# Changing a nanobody against a PRC-barrel protein

The target is a PRC-barrel domain-containing protein from *Pseudohalioglobus lutimaris*, possibly just one domain of it: MYLMKKQQPVVTSITRARFPQKRKLLGLRGRQLGDVECCGIDLRSGEVKYIELTTPGQNIRIAWCRVGIDEPSGAFRLLGDAGYN

The starting binder is a 126-residue nanobody: DVQLVESGGGLVQAGGSLRLSCAASGFTFSDYIMYWGRQAPGKGREWVSGINTNGTETAYASSVKGRFTISRDNAKNTLYLQMNNLKPEDTALYYCVKYGIRIVGGTFIGPTPSYWGQGTQVTVSS

Structure prediction before any mutation:
């Protein structure tokens, strides 16, 4: 008889949504990092959890807590020390 | 005005079942992610289950997974929670919530106010 160690299930469910218009993502110093067209919304919290940055290879998910709005342009902007320049 | 009116609560013996309903009005029901929450006496609010706008994606707290089923009928503007195999620890005031995120045809339109119902009492006796 094979006994499996109990694992805590990952109870997450994300629903993806498009933004009405794509927005730029800016780095800390204002450099354009690319376009964002989609986000992921967590059904548990009802909050945006991430945005998707479009790249030639594969899209990159960026946690919503690391994203702000650039008031003059309306673009997304990385917050803190994300390392993108 | 947004209204969320819960019904279907009551007193039930452990192992029993109840089906809760939440009648929604005052907004376009099908545009919103909805959830059920509960609050037991002397405890904080607990998220129970959520459902996306068209009902194709659902999520559950680990304490209710396998026993509770969330669903919605957008034609009737009604959210449901089927509760099976009820336990004394499920005793709580159950309320439905309209999330403050509007989504139309898969497009995020923007934040809106969230609204809570008044709740319906579920009491599970041992």
């Amino acid at each position: 008889m094979y006994l499996m160690k109990k694992q805590q299930p990952v109870v997450t469910s994300i629903t993806r949504a498009r933004f009405p218009q794509k927005r730029k993502l800016l780095g800390l110093r204002g450099r354009q990092l690319g376009d964002v067209e989609c986000c992921g919304i967590d059904l548990r919290s009802g909050e945006v959890k991430y945005i998707e940055l479009t790249t030639p290879g594969q899209n990159i998910r960026i946690a919503w807590c690391r994203v702000g709005i650039d008031e003059p342009s309306g673009a997304f902007r990385l917050l803190g020390d994300a390392g993108y320049n | 005005d947004v209204q969320l009116v819960e019904s279907g609560g009551g007193l039930v013996q452990a192992g029993g079942s109840l089906r809760l309903s939440c009648a929604a009005s005052g907004f376009t029901f099908s545009d919103y992610i909805m959830y059920w929450g509960r609050q037991a006496p002397g405890k904080g609010r607990e998220w129970v289950s959520g459902i996306n706008t068209n009902g194709t994606e659902t999520a559950y707290a680990s304490s209710v997974k396998g026993r509770f089923t969330i669903s919605r009928d957008n034609a009737k503007n009604t959210l449901y929670l089927q509760m099976n195999n009820l336990k004394p620890e499920d005793t709580a005031l159950y309320y439905c919530v309209k999330y403050g995120i509007r989504i139309v045809g898969g497009t995020f339109i923007g934040p809106t106010p969230s609204y809570w119902g008044q709740g319906t009492q579920v009491t599970v006796s041992s």

The target site takes in strand residues Ile14 to Arg18, Cys39, Ile41 and Asp42, plus loop residues Thr12, Ser13, Phe19, Pro20, Leu43 to Gly46 and Val48. Numbering is sequential along each chain, with no antibody scheme. Every structure and outcome here is a computer prediction, unconfirmed by experiment.

Each mutant is built on the best design so far, the incumbent, and compared with it. The first incumbent is the starting binder, which has no reliable placement on the target.

## p.Ile33Ser and p.Gly106Glu

True or false: with these changes, predicted binding falls below the incumbent's. True. CDR1 loses a hydrophobic side chain and CDR3 trades a flexible glycine for an acid. Neither design docks convincingly, so contacts cannot explain the drop.

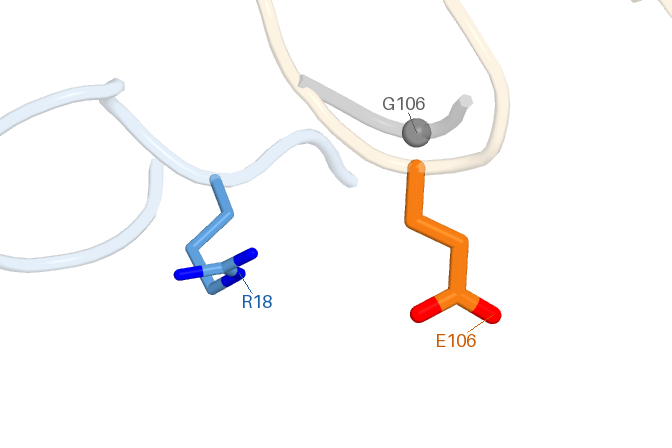
Binder p.Gly106Glu with target Arg18, showing the old side chain in gray, the new in orange and the target in blue. Throughout, dashed lines are the polar contacts of just the one model drawn; the text follows the consensus of the predictions, so the two can differ.

## p.Asn52Pro, p.Ile103Glu, p.Gly106Arg and p.Thr107Ile

Would this set improve predicted binding? Probably not; it looks worse. CDR2 gains a rigid proline, and CDR3 two charges and a hydrophobic side chain. The pose stays uncertain, leaving the cause unknown.

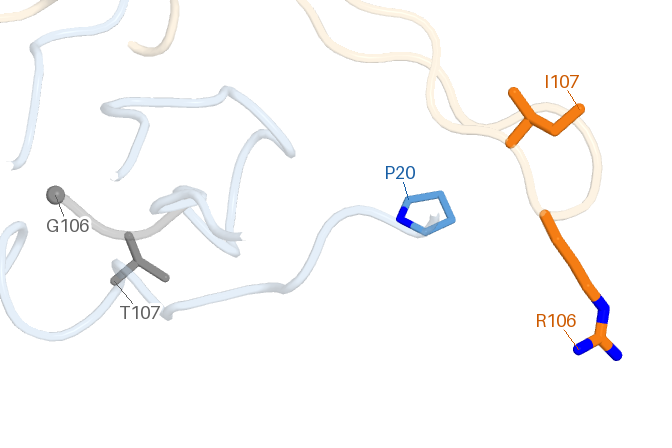
Binder p.Thr107Ile and p.Gly106Arg with target Pro20, the old binder overlaid on the new pose.

## p.Asn52Arg

Is p.Asn52Arg bad news for binding? Yes, the prediction is worse. A long, positive side chain replaces a small amide in CDR2, again with no trustworthy contacts to interpret.

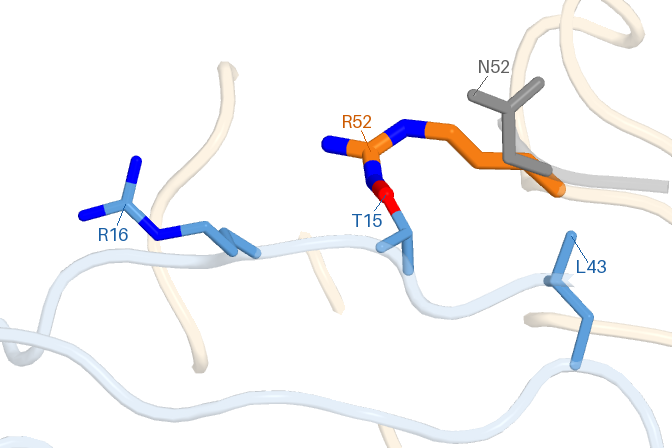
Binder p.Asn52Arg with target Thr15, Arg16 and Leu43.

## p.Ile51Leu, p.Gly105Met, p.Gly106Val and p.Phe108Asn

Would one expect this mutant to bind less well than the incumbent? Yes, weaker binding is expected. Alongside a mild CDR2 swap, CDR3 gives up two glycines and an aromatic ring. No dependable pose emerges to show which matters.

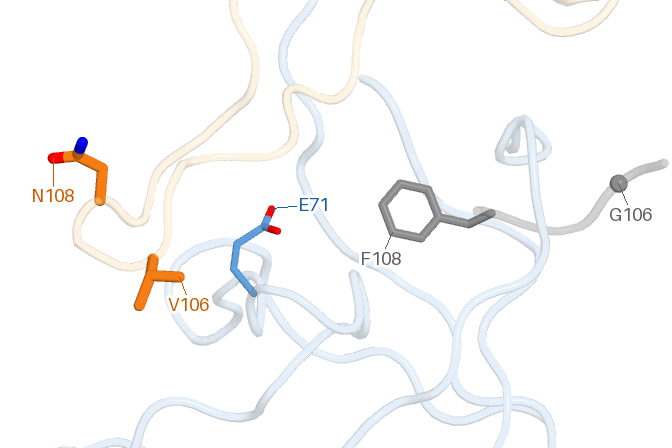
Binder p.Phe108Asn and p.Gly106Val with target Glu71, the old binder overlaid on the new pose.

## p.Tyr35Asn and p.Ile101Leu

Were the binder to carry this pair, how would it fare? Likely better than the incumbent. A credible pose appears: Asn35 in CDR1 hydrogen-bonds to the backbone of target Leu43, while Leu101 in CDR3 rests against target Ile41, Gly46 and Glu47. A short amide suits an exposed backbone and leucine suits a hydrophobic neighbor, though the credit cannot be divided. Both changes carry forward.

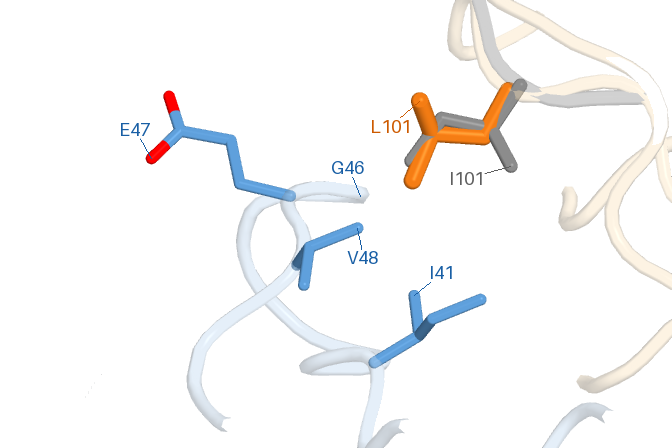
Binder p.Ile101Leu with target Ile41, Gly46, Glu47 and Val48.

## p.Asn35Tyr, p.Asn52His, p.Thr58Leu and p.Phe108Gln

True or false: this mutant is predicted to bind less well than the incumbent. True, far less well. The pose becomes unreliable. In the incumbent, Asn35 bonds to target Leu43 and Thr58 grazes it, Asn52 meets target Thr15, and Phe108 lies against target Phe19 while pairing backbones with target Arg18. Any of these changes could be responsible.

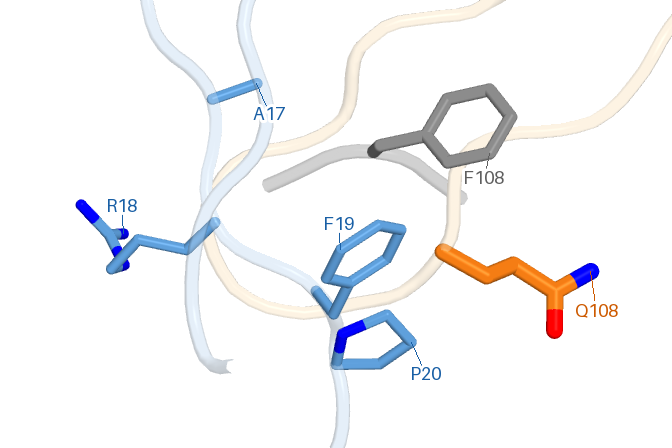
Binder p.Phe108Gln with target Ala17 to Pro20, overlaid on the earlier pose.

## p.Asn35Phe

Would p.Asn35Phe make a better binder? Probably not; the prediction is worse. Phenylalanine cannot supply the side-chain hydrogen bond to target Leu43, and the docking turns uncertain. Tyrosine also comes without a clear pose, suggesting that this position wants something both small and polar.

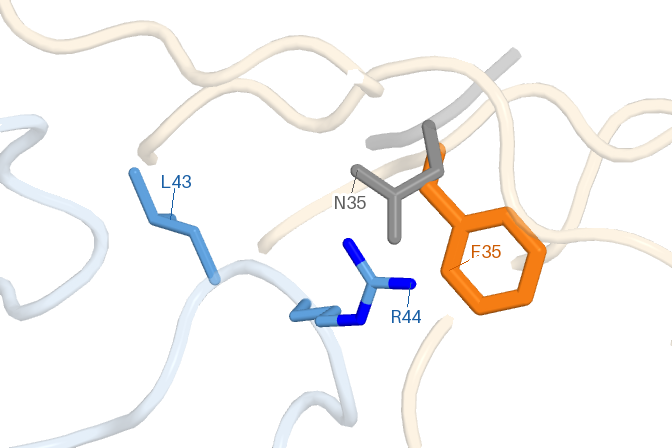
Binder p.Asn35Phe with target Leu43 and Arg44.

## p.Gly50Asn

Does p.Gly50Asn spell trouble for binding? Yes, the prediction is much worse. Gly50 in CDR2 only brushes target Leu43, yet replacing it unsettles the whole pose. There may be no room for a side chain here.

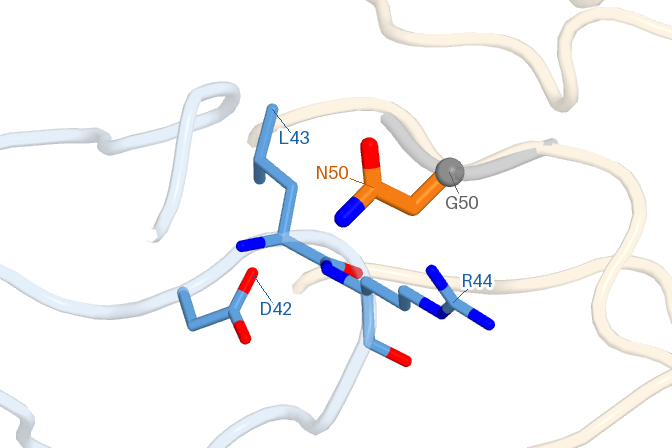
Binder p.Gly50Asn with target Asp42, Leu43 and Arg44, overlaid on the earlier pose.

## p.Asn52Gly and p.Tyr99Asn

Should we anticipate weaker binding from this pair? Yes, much weaker. In the incumbent, Asn52 leans on target Thr15, while Tyr99 in CDR3 covers target Arg44 to Gly46 and hydrogen-bonds to the Arg44 backbone. Shrinking both plausibly removes support from two parts of the site, and no convincing pose survives.

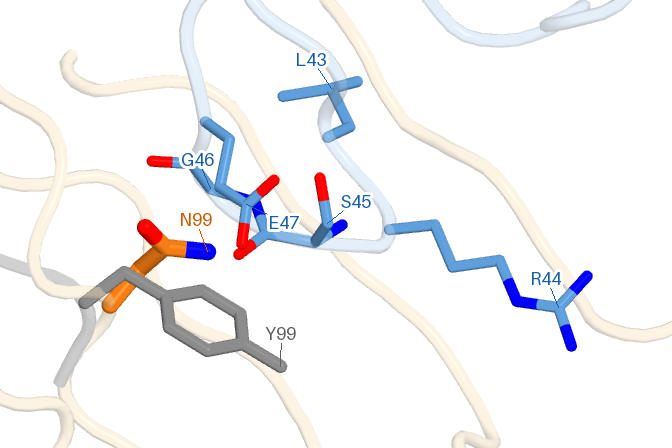
Binder p.Tyr99Asn with target Leu43 to Glu47, overlaid on the earlier pose.

## p.Tyr99Ala

How would a binder with p.Tyr99Ala fare? Likely worse than the incumbent. The model can no longer place it reliably. Alanine's methyl group probably offers too little to replace tyrosine's contact with the target's Arg44 to Gly46 loop.

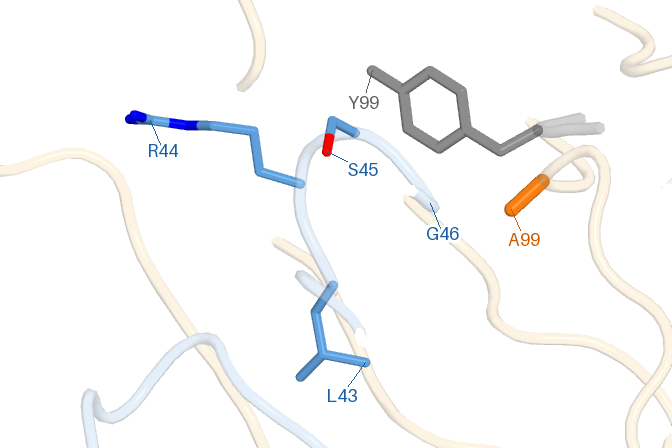
Binder p.Tyr99Ala with target Leu43 to Gly46.

## p.Asn35Val, p.Gly50Ser, p.Thr58Asp and p.Tyr99Trp

True or false: these changes weaken predicted binding. True. Valine removes the amide that bonds to target Leu43, serine and aspartate alter two light contacts with that residue, and tryptophan brings a larger ring to the target's Arg44 loop. The pose is unresolved, and no single cause stands out.

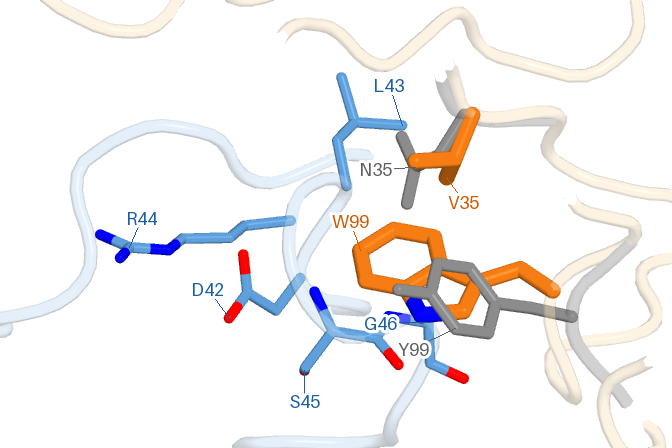
Binder p.Tyr99Trp and p.Asn35Val with target Asp42 to Gly46, overlaid on the earlier pose.

## p.Phe108Ile

Would p.Phe108Ile improve the binder? Probably yes, and predicted binding rises a lot. Like phenylalanine, isoleucine pairs backbones with target Arg18 and touches target Phe19, but it also reaches target Ala17 and Ile41. A compact, branched side chain seems to fit this hydrophobic patch better than a flat ring. Although binder Leu101 loses touch with target Gly46, this mutant becomes the incumbent.

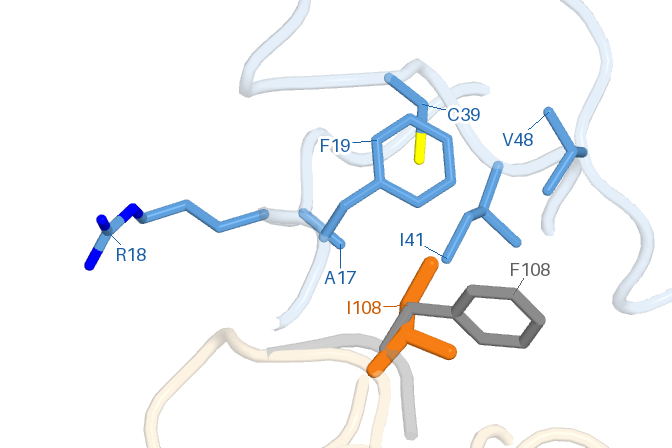
Binder p.Phe108Ile with target Ala17, Arg18, Phe19 and Ile41.

## p.Gly50Pro, p.Ile51Tyr, p.Asn52Thr and p.Glu57Met

Is this CDR2 set bad news for binding? Yes, the prediction is far worse. The incumbent's Gly50 and Ile51 skim target Leu43, while Asn52 and Glu57 meet target Thr15, the glutamate through a hydrogen bond. Methionine is a poor hydrogen-bonding substitute and proline constrains the backbone. Either might contribute to the loss of a clear pose.

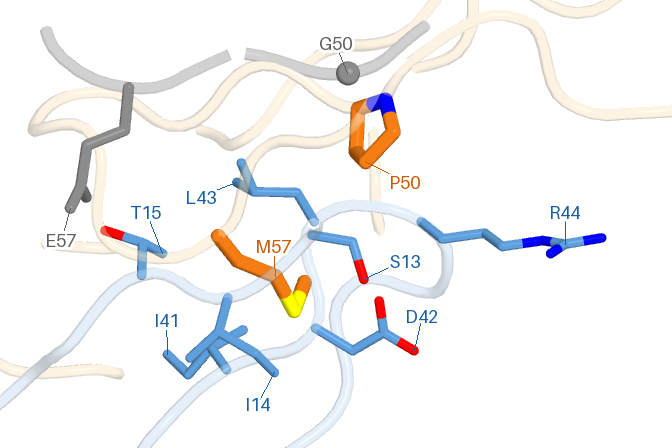
Binder p.Glu57Met and p.Gly50Pro with target Thr15 and Leu43, overlaid on the earlier pose.

## p.Ala59Thr and p.Tyr99Asn

Would one expect this pair to bind less well than the incumbent? Yes, far weaker binding is expected. Thr59 in CDR2 keeps alanine's contacts with target Ser13 and Leu43. Asn99, however, loses the hydrogen bond to target Arg44 and only grazes target Ser45 and Gly46. Binder Ile33 and Ile103 also let go of target Ile41, and binder Asn52 of target Thr15. Position 99 is the likelier cause, though it is not isolated.

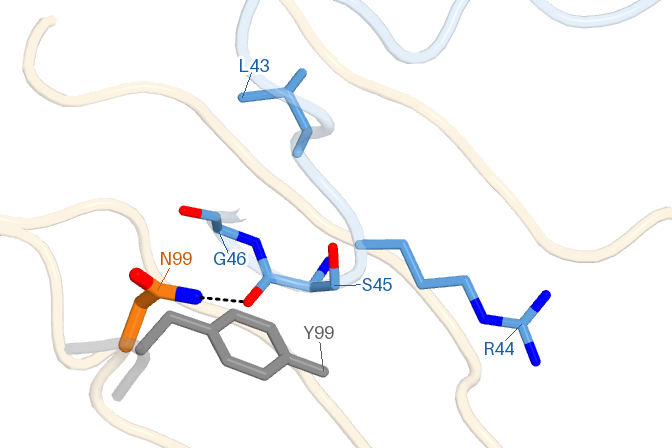
Binder p.Tyr99Asn with target Leu43 to Gly46.

## p.Glu57Phe and p.Thr107Ser

With these changes, how would the binder compare? Likely far worse than the incumbent. Phenylalanine cannot keep Glu57's hydrogen bond to target Thr15, and serine lacks a methyl group that may help Thr107 sit against target Pro20. The docking becomes doubtful, perhaps for both reasons.

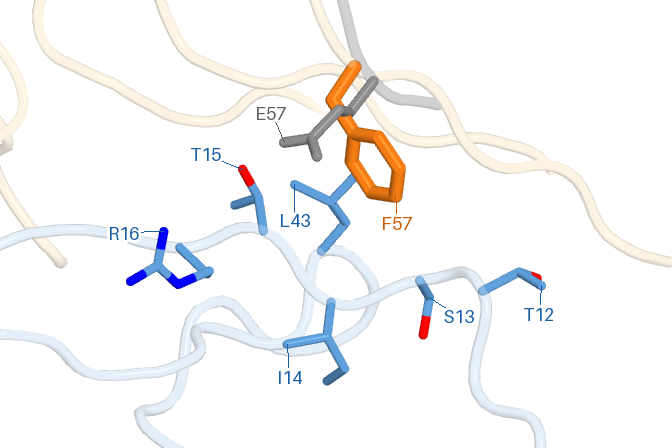
Binder p.Glu57Phe with target Thr12 to Arg16 and Leu43.

## p.Gly106Arg and p.Ile108Gln

True or false: this pair lowers predicted binding. True, sharply. Both incumbent residues pair backbones with target Arg18, and the mutant has no dependable pose. Arg106 may crowd or repel that target arginine, while polar Gln108 seems ill suited to target Ala17, Phe19 and Ile41.

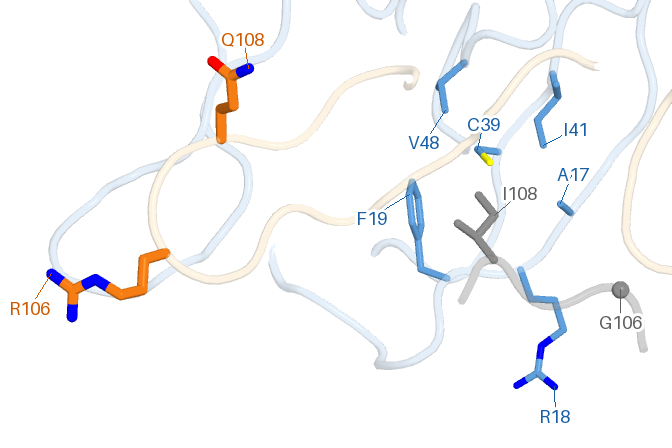
Binder p.Ile108Gln and p.Gly106Arg with target Ala17 to Phe19 and Ile41, overlaid on the earlier pose.

## p.Ile33Leu, p.Glu57Asp, p.Tyr99Val and p.Ile108Leu

Would this set make a better binder? Probably, yes: predicted binding improves. Asp57 preserves the hydrogen bond to target Thr15 with a shorter acid, binder Asn52 gains one to the same residue, and binder Leu101 regains target Gly46.

There are losses too. Leu33 keeps target Leu43, and Leu108 keeps target Arg18 and Phe19, but both leave target Ile41, as does binder Ile103. Leu108 also leaves target Ala17. Val99 merely skims target Leu43 to Gly46, so tyrosine's hydrogen bond is dispensable in this combination. The contacts do not fully explain the gain, and all four changes carry forward together.

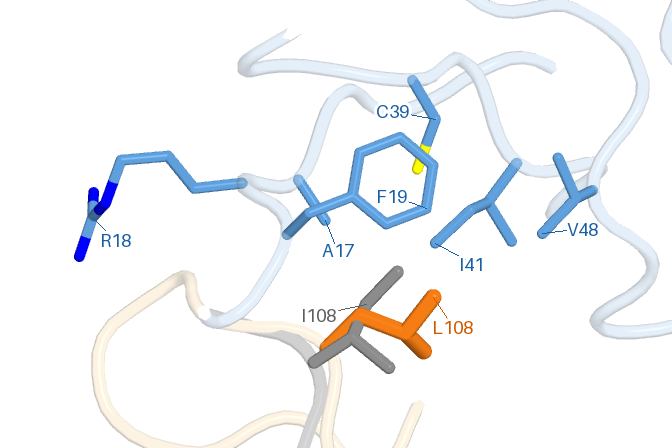
Binder p.Ile108Leu with target Ala17, Arg18, Phe19 and Ile41.

## p.Gly50Leu

Is p.Gly50Leu bad news for binding? Yes, the prediction is much worse. Leucine touches target Leu43 only lightly, as glycine does, but the binder adopts a different pose. Every replacement tried here, alone or in company, fares worse, which suggests that the close approach depends on having no side chain.

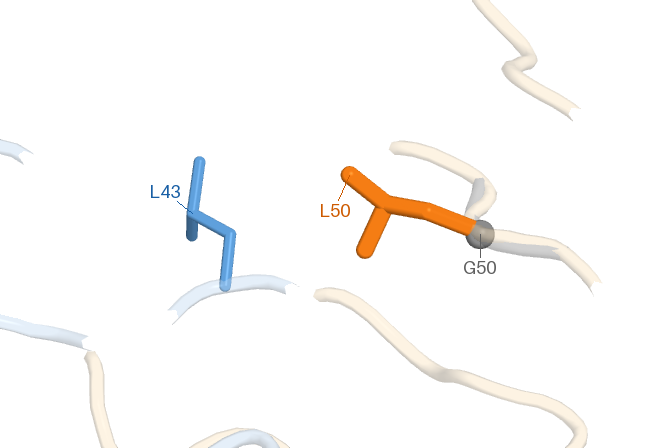
Binder p.Gly50Leu with target Leu43, the old binder overlaid on the new pose.

## p.Leu101Tyr and p.Gly105Arg

Should we anticipate weaker binding from this pair? Yes, it is predicted to be weaker. Arg105 retains glycine's backbone hydrogen bond to target Arg18, but Tyr101 keeps only target Gly46 and loses target Ile41. New contacts, from binder Val99 to target Ser45 and binder Leu108 to target Ile41, apparently do not compensate. The ring may fit poorly, or the added positive charge may be unwelcome.

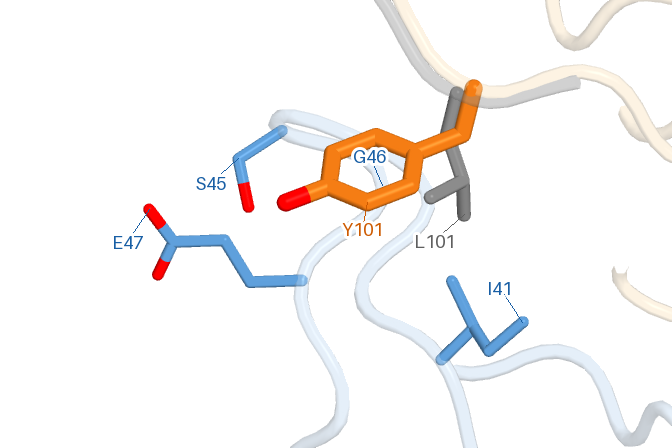
Binder p.Leu101Tyr with target Ile41, Ser45, Gly46 and Glu47.

## What this target wants

The best design carries p.Ile33Leu, p.Tyr35Asn, p.Glu57Asp, p.Tyr99Val, p.Ile101Leu and p.Phe108Leu: DVQLVESGGGLVQAGGSLRLSCAASGFTFSDYLMNWGRQAPGKGREWVSGINTNGTDTAYASSVKGRFTISRDNAKNTLYLQMNNLKPEDTALYYCVKVGLRIVGGTLIGPTPSYWGQGTQVTVSS

Its predicted binding is far better than the starting binder's, though confidence in the interface is only moderate.

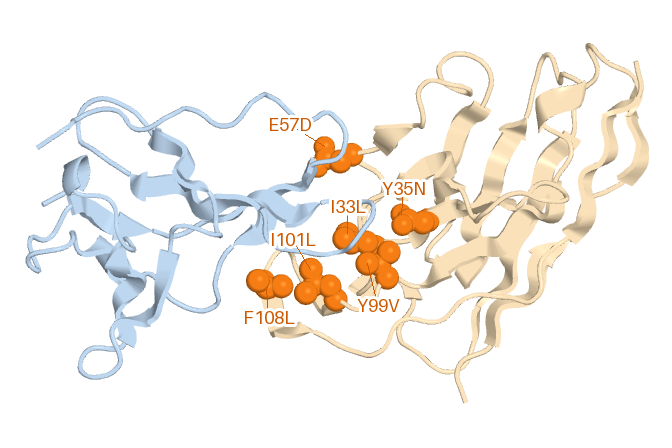
The whole final complex, with the target pale blue, the binder pale orange and side chains that differ from the start as orange spheres.

Around target Leu43, the predictions favor a small amide at binder position 35 to bond with the backbone, an aliphatic residue at 33, and glycine at 50. The binder's framework Trp47 rests on target Arg44. At target Thr15, they favor the short hydrogen-bonding side chains of binder Asn52 and Asp57, with binder Ala59 against target Ser13.

In CDR3, they favor leucine at 101 against target Ile41 and Gly46, and leucine or isoleucine at 108 against target Phe19. Binder Gly105, Gly106 and Leu108 hold target Arg18 through backbone hydrogen bonds, while binder Thr107 bonds to it and touches target Pro20. Position 99 accepts tyrosine or, with accompanying changes, valine.

The predictions argue against rings at binder position 35, any side chain at 50, and alanine at 99. With less certainty, because these changes come in groups, they also discourage asparagine at 99, nonpolar residues at 57, polar ones at 108, tyrosine at 101, and replacing the glycines at 105 and 106.